Mutating a minibinder against UPF0102 protein F8390_04805

The target was UPF0102 protein F8390_04805 from Corynebacterium.

Target sequence: MTRHQGDAGEAMAAEYLERQGYEIVQRNCVVQVEGFRAEIDIVARDPQAQQVVFVEVKFRATEADGAGVGAITPTKLRRMRRAAGVWLSLHRPAERCSPRVDVVDVGPWGIREHLKDVW

Starting binder sequence: MSEAEKLKEEYLELLEEELELVKDNEGFAKENKKSALEDLSEVSGDEEGLRELVNFMRGIIKAVKKKIAEEQ

In silico complex, binder last:
């Protein structure tokens, strides 16, 4: 996947989330502390659920088979959880809200799936 | 005390310090604590894993303290 395809997929995910009522806080957010660096594709707020949502955007041009593509691995989930923790510790949002991790699966024709609360 | 036990104790002390720095958001503090204890459980006494967790928590605390100082 090229940078342009990834940027387009992320933009589609952000537009989708806005249409669903989320507020986009940041895109392509790098969190870094000594000994840990990660990128968060989208940080959003879901004001109805009072949650900060950390979104992983996956772009898949084709589907090899419908059942065979792995979901987010336990290792990836741990990295996303740590990245969310770093973000929250540094941004310290004043509003009471809870964190959540989502995955948005984007194909060439639009959003294929929005997996909520995968963490 | 073994080195692993010393590292576990340091991690828990650092976790308490981090939670105090971010206490203004109680929901996040609660989830951070749960996640931090789960990470501790997953390393299961592995000394290298414990050093990585301690290092990670030191990094967070250093960065948060720097950001707070810049805000004042």

None of these binders was made or assayed, so every structure and binding effect is a prediction.

In the F56E mutant, the predicted bond with the target was stronger than in the starting design. The start, with Phe56 on the binder's third helix, could not be placed reliably on the target, whereas Glu56 lay against target Phe36. The nearby target helix was rich in arginine, so a negative charge may have suited the area better than an aromatic ring. This mutant became the parent, the best design so far and the base for further mutations.

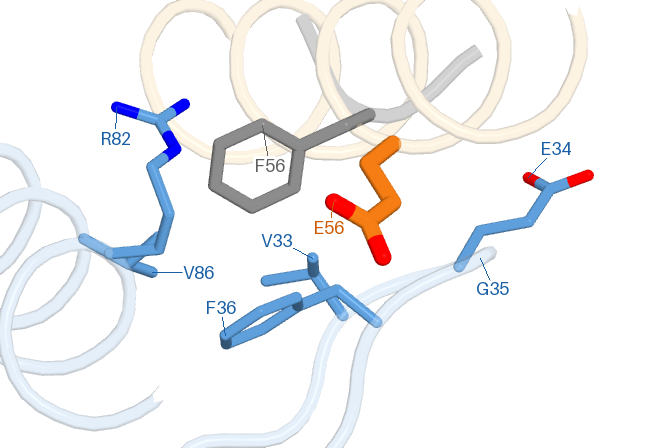
F56E near target Phe36, Arg82 and Val86, with the old side chain in gray, the new one in orange and target residues in blue. Here and below, any dashes link polar atoms that lie close in one sampled model; the discussion ignores those that don't recur across predictions.

Carrying V64A, the binder formed a modelled interaction weaker than the parent's. Val64, on the third helix, had rested against target Ser89, and with alanine there the binder had no dependable placement. Trimming the branched side chain probably removed packing that helped seat the helix. Valine was retained.

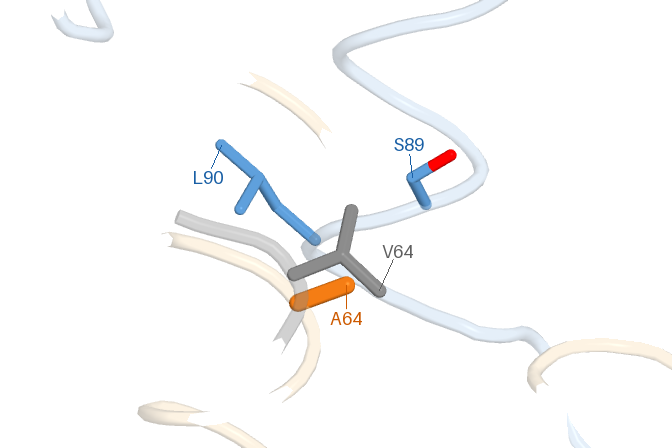
V64A beside target Ser89 and Leu90.

F28E was worth a look, because it improved predicted binding. In the loop between the binder's first two helices, Phe28 had leaned on target Gly85 and Leu88. Glu28 still touched Leu88 and also hydrogen-bonded to the backbone and side chain of target Ser89, while binder Glu71 came against target Arg92. Glutamate can pack with its stem and accept hydrogen bonds at its tip, which may explain its advantage. F28E was carried forward.

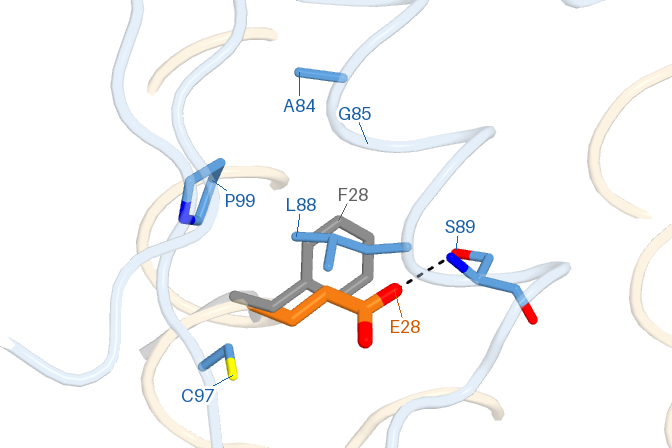
F28E with target Gly85, Leu88 and Ser89.

What N25Q did to predicted binding was weaken it. The binder's loop residue Asn25 had hydrogen-bonded to the backbone of target Cys97. Gln25 lay against target Arg92 instead, and binder Glu71 lost its contact with that arginine. Glutamine carries the same amide one carbon farther out, apparently too far for the original bond. The parent was kept.

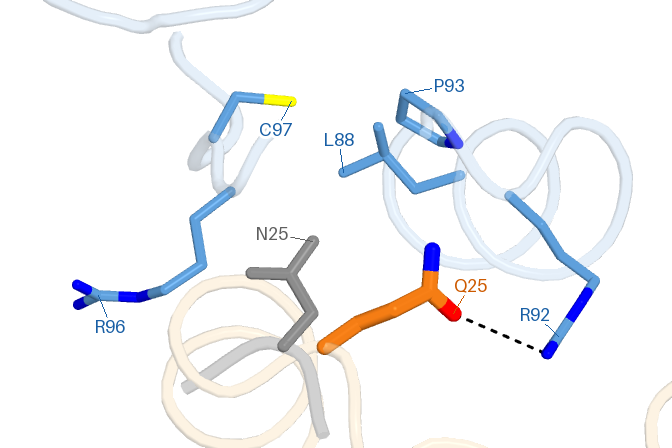
N25Q near target Arg92, Arg96 and Cys97.

The E31Q mutation enhanced computed affinity for the target. On the binder's second helix, Glu31 had touched target Pro99, and Gln31 reached target Trp119 as well. Binder Asp39 gained a salt bridge to target Arg78, although binder Ser35 lost its packing against target Arg81. A neutral amide may have sat more comfortably than a charge beside the proline and tryptophan rings. This mutant became the parent.

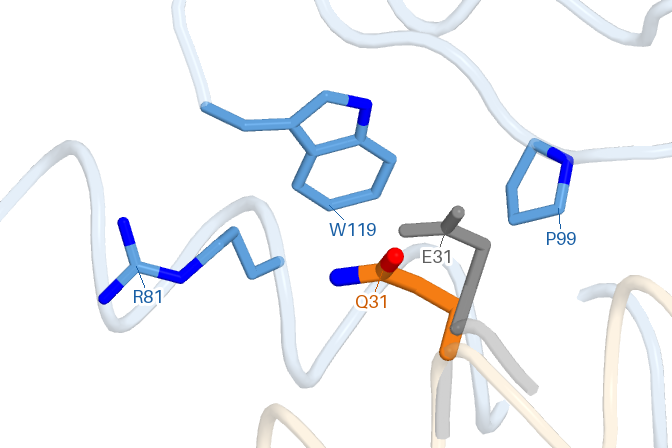
E31Q with target Arg81, Pro99 and Trp119.

With G27V, the binder's predicted affinity fell. Gly27 in the loop had only grazed target Ser98 and Pro99. Val27 made fuller contact with Ser98, but binder Ile68 came away from target Arg92, so the added bulk may have cost more elsewhere than it earned locally. The mutation was set aside.

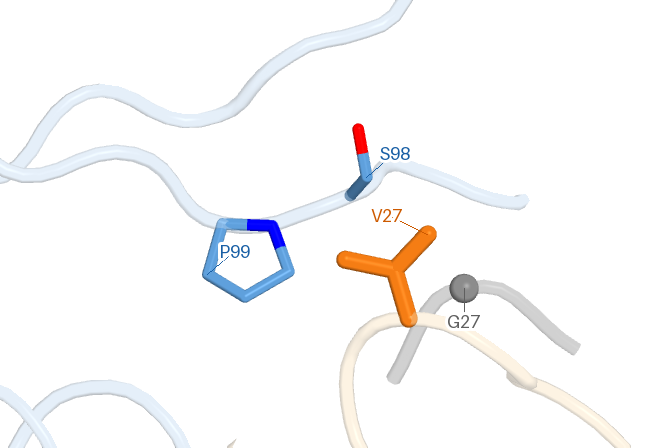
G27V beside target Ser98 and Pro99.

In a repeat of N25Q, now on the parent carrying Gln31, the modelled bond with the target was far weaker. Binder Asn25 had lain against target Arg96 and hydrogen-bonded to the backbone of Cys97, whereas Gln25 merely brushed target Leu88, Arg92 and Pro93. Losing the same bond in both backgrounds suggested that side-chain length mattered here. Asn25 stayed.

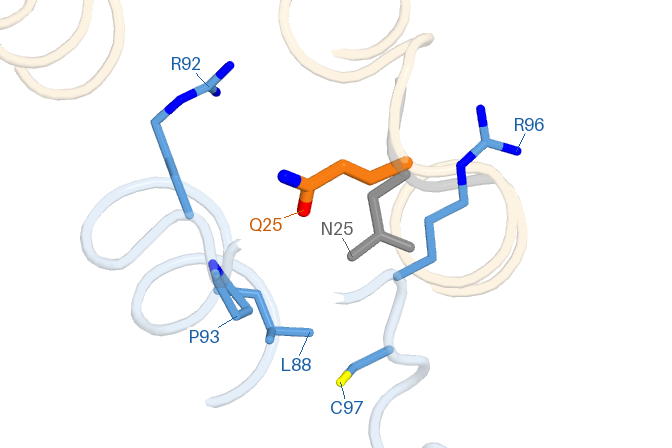
N25Q among target Leu88, Arg92, Pro93, Arg96 and Cys97.

Carrying E18H, Q31E and M57R, the binder formed a predicted interaction much weaker than the parent's. On the first helix, Glu18 had made a salt bridge with target Arg82, while His18 hydrogen-bonded to target Ser89. Glu31 kept the contacts with target Pro99 and Trp119. On the third helix, Met57 had skimmed Arg82, and Arg57 found no lasting partner. Binder Asp39 switched from target Arg78 to Arg82, binder Asn25 lost its bond to target Cys97, and binder Glu56 lost a salt bridge to target Arg79. Removing an acid and adding an arginine near a basic surface was a plausible cause, but no mutation could be blamed alone. None was kept.

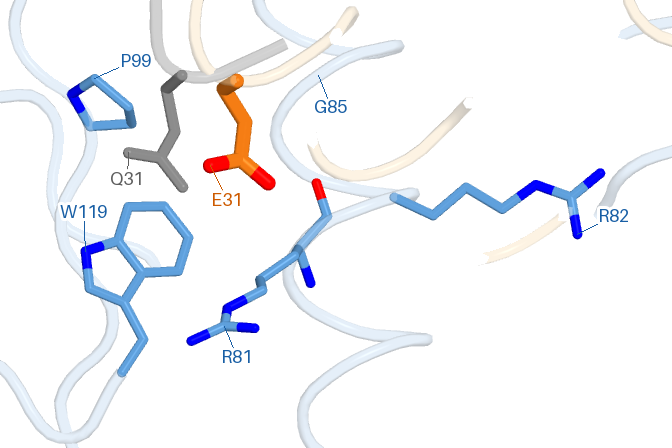
Q31E with target Arg81, Pro99 and Trp119.

E26G deserved a look, because it impaired predicted binding. Neither Glu26 nor Gly26 in the binder's loop held a steady contact, yet neighboring Asn25 lost its hydrogen bond to the backbone of target Cys97. Glycine allows more backbone conformations, so the effect may have passed through the shape of the loop. The parent was unchanged.

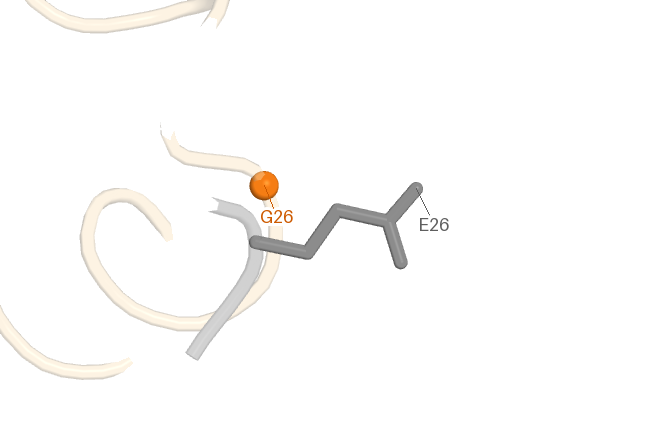
E26G, with no target residue close enough to be drawn.

What N32F did to computed binding was weaken it sharply. Asn32 on the second helix had lightly touched target Arg82, Gly85 and Ser89, and Phe32 pressed against Arg82 and Gly85. Binder Glu18 traded its salt bridge with Arg82 for a hydrogen bond to Ser89. Binder Asp39 paired with Arg82 and binder Ser35 met target Arg81, but these gains did not compensate. The large ring probably disturbed the arrangement around Arg82, and it was discarded.

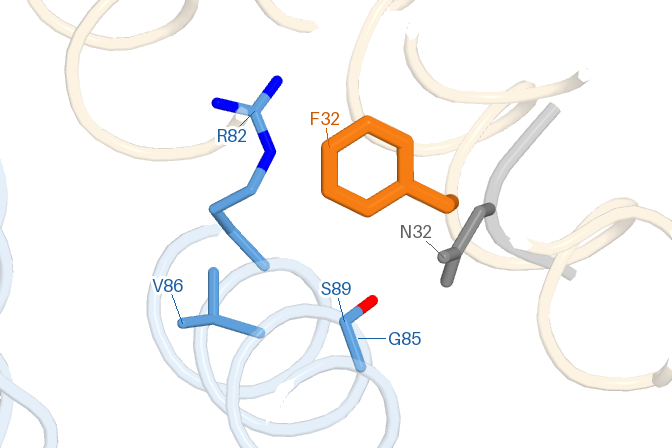
N32F near target Arg82, Gly85, Val86 and Ser89.

Together, the E26G, S35D and V64I mutations enhanced predicted affinity. Gly26 grazed target Arg96, where Glu26 had had no stable contact, and Ile64 rested on target Ser89 as valine had. On the second helix, Ser35 had scarcely reached target Arg81, whereas Asp35 formed a salt bridge with it and lay against target Arg78. Binder Gln31 and Glu38 gained packing against Arg81 and Arg78 respectively, and binder Glu28 left target Leu88 and Ser89 for Pro99. The new charge pair was an attractive explanation, though this mutant did not isolate it. All three mutations entered the parent, including E26G, which had been unfavorable alone.

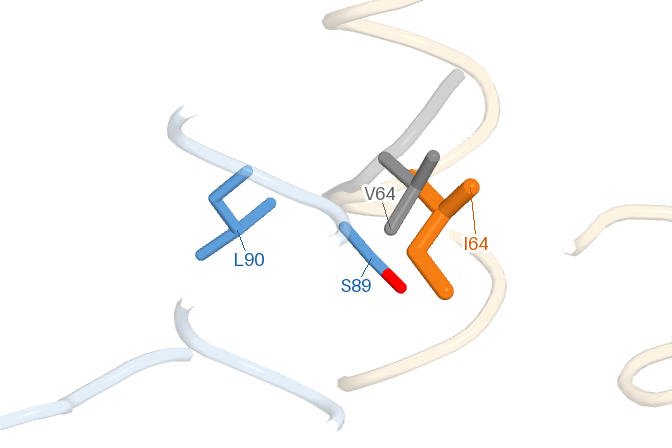
V64I beside target Ser89 and Leu90.

With G27V on this new parent, the predicted affinity stayed about where it was. Gly27 had no persistent contact here, and Val27 settled against target Gly85 without clear benefit. The same mutation had been harmful earlier, so its effect appeared to depend on the surrounding sequence. The parent was kept.

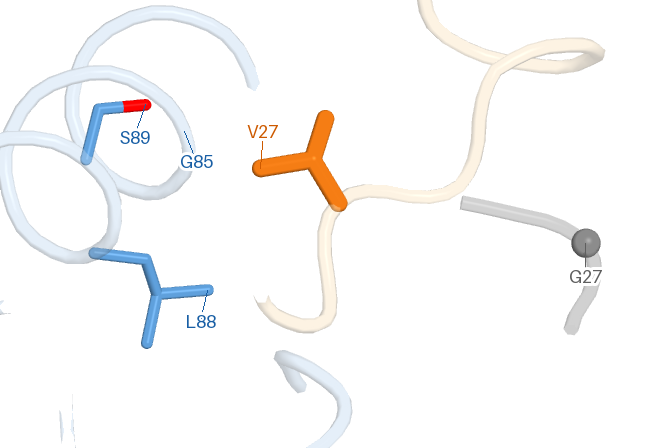
G27V near target Gly85, Leu88 and Ser89, with the parent laid onto the mutant's pose.

In the mutant combining Q31W, E42N and E56W, the computed bond with the target was far weaker than in the parent. Binder Gln31 had touched target Arg81, and Glu42 on the second helix had formed a salt bridge with target Arg78. Binder Glu56 had paired with target Arg79 while lying against Gly35 and Phe36. The mutant could not be positioned with confidence. Lost charge pairs, bulky tryptophans or both could have been responsible, and the set was dropped.

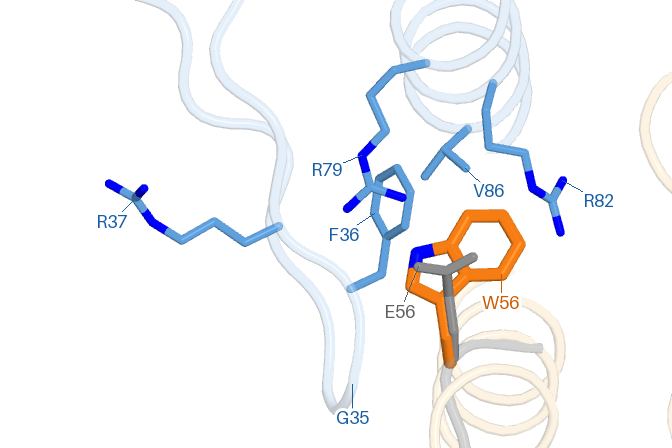
E56W near target Gly35, Phe36 and Arg79, with the mutant laid onto the parent's pose.

Carrying N25S, Q31R and I60A, the binder formed a modelled interaction much weaker than the parent's. Binder Asn25 had hydrogen-bonded to target Arg96, Gln31 had met target Arg81, and Ile60 on the third helix had nestled against target Phe36 and Val86. Again no reliable binding arrangement emerged. Serine may have been too short, arginine may have been repelled by Arg81, and alanine may have left a hydrophobic gap, but these effects could not be separated. None was carried forward.

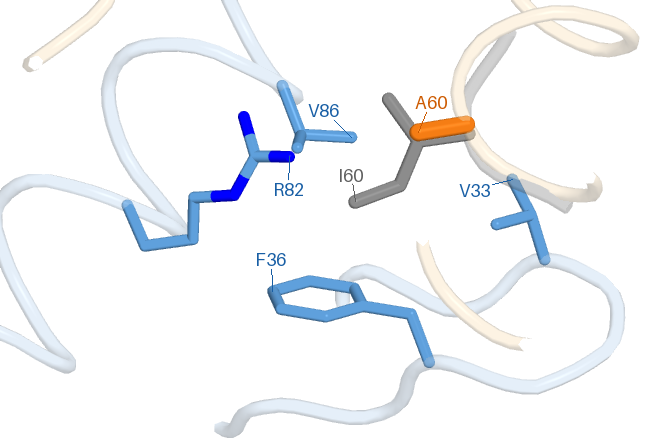
I60A near target Val33, Phe36 and Val86, with the mutant laid onto the parent's pose.

The combination of G27V, K30E and N32I was worth a look, because it improved predicted binding. Unlike Gly27, Val27 lay against target Pro99, which binder Glu28 gave up. Binder Asn25 gained hydrogen bonds to target Ser89 and the backbone of Gly85. Positions 30 and 32 on the second helix had no steady target contact before or after, so contacts did not explain any part they played, although K30E made the binder more negative toward a basic site. Since G27V alone had been roughly neutral on this parent, at least one of its companions seemed necessary. All three were kept.

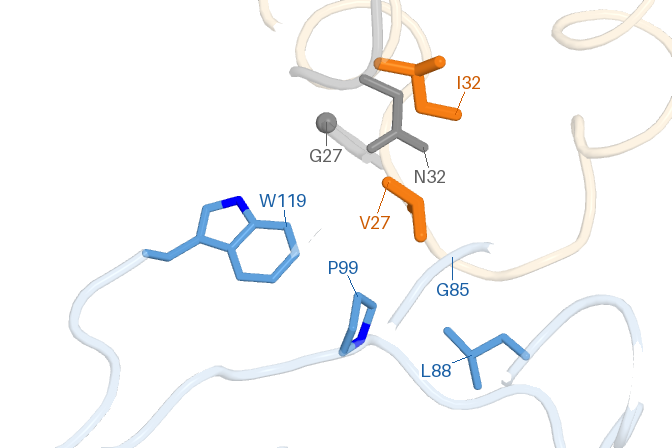
G27V and N32I with target Gly85, Leu88, Pro99 and Trp119, the parent laid onto the mutant's pose.

What D35S did to predicted binding was weaken it greatly. Binder Asp35 had touched target Arg78 and formed a salt bridge with Arg81, while Ser35 only rested against target Arg81 and Arg82. Binder Asn25 lost its bonds to target Gly85 and Ser89, and binder Gln31 left Arg81. New contacts from binder Glu18 and Val22 to Ser89, and from the backbone of binder Leu21 to target Arg92, did not make up the loss. This reversal isolated position 35 and supported a role for its charge. Asp35 stayed.

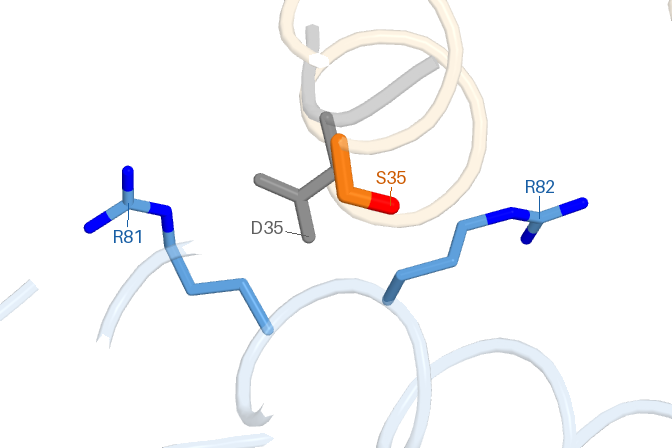
D35S beside target Arg81 and Arg82, with the parent laid onto the mutant's pose.

The D35E mutation greatly reduced computed affinity. Glu35 kept the salt bridge to target Arg81, but packed against that residue in place of Arg78, and the binder shifted. Its loop residues Gly26, Val27 and Glu28 met target Cys97, Leu88 and Ser98 respectively, while Asn25 and Gln31 lost the same contacts as with serine. Charge alone was evidently insufficient, and aspartate's shorter reach probably kept the rest of the interface aligned. The parent was retained.

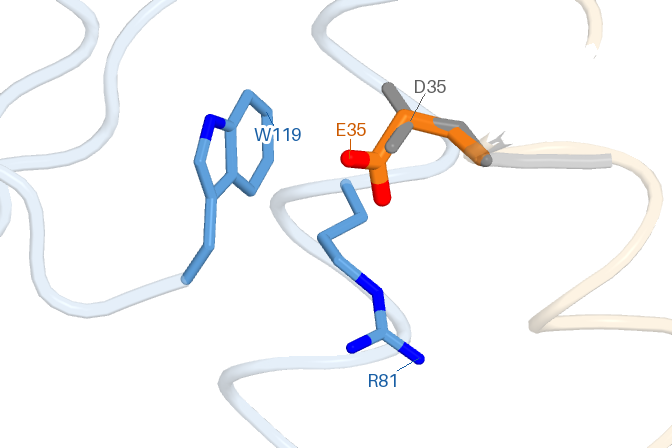
D35E near target Arg81 and Trp119, with the parent laid onto the mutant's pose.

The best design overall carried E26G, G27V, F28E, K30E, E31Q, N32I, S35D, F56E and V64I. It was predicted to bind far better than the start, with a confidently modelled interface.

Final binder sequence: MSEAEKLKEEYLELLEEELELVKDNGVEAEQIKKDALEDLSEVSGDEEGLRELVNEMRGIIKAIKKKIAEEQ

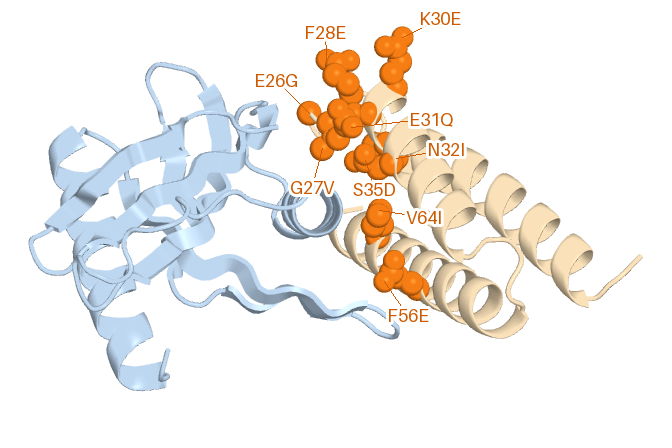
The final complex, with the target in pale blue, the binder in pale orange and side chains that differ from the start as orange spheres.

The predictions favored a binder that met the target's arginine-rich helix with acidic side chains. Binder Glu18 paired with target Arg82, Asp35 with Arg81, Asp39 and Glu42 with Arg78, and Glu56 with Arg79, while binder Gln31 and Glu38 added packing against Arg81 and Arg78. Position 35 had the clearest requirement, a short acid, since both serine and glutamate fared far worse.

On the third helix, the predictions favored branched hydrophobic residues, with Ile60 against target Phe36 and Val86 and valine or isoleucine at 64 against target Ser89, though position 60 was never changed alone. Around them, binder Ala63 touched target Val33, Lys67 lay against target Leu90 and Arg92, and Lys62 and Glu71 formed salt bridges with target Glu34 and Arg92; these binder positions were not varied. In the loop, the preferred residues were a short amide at 25 for hydrogen bonding, glutamate over phenylalanine at 28, and valine at 27 against target Pro99, the last only in company with Glu30 and Ile32.

The predictions disfavored lengthening binder Asn25 or Asp35, shrinking position 64 to alanine and placing phenylalanine at 32. Less certainly, because the mutations came in groups, they also disfavored giving up the acids at 18, 42 and 56 or bringing arginine or tryptophan near the target's basic helix.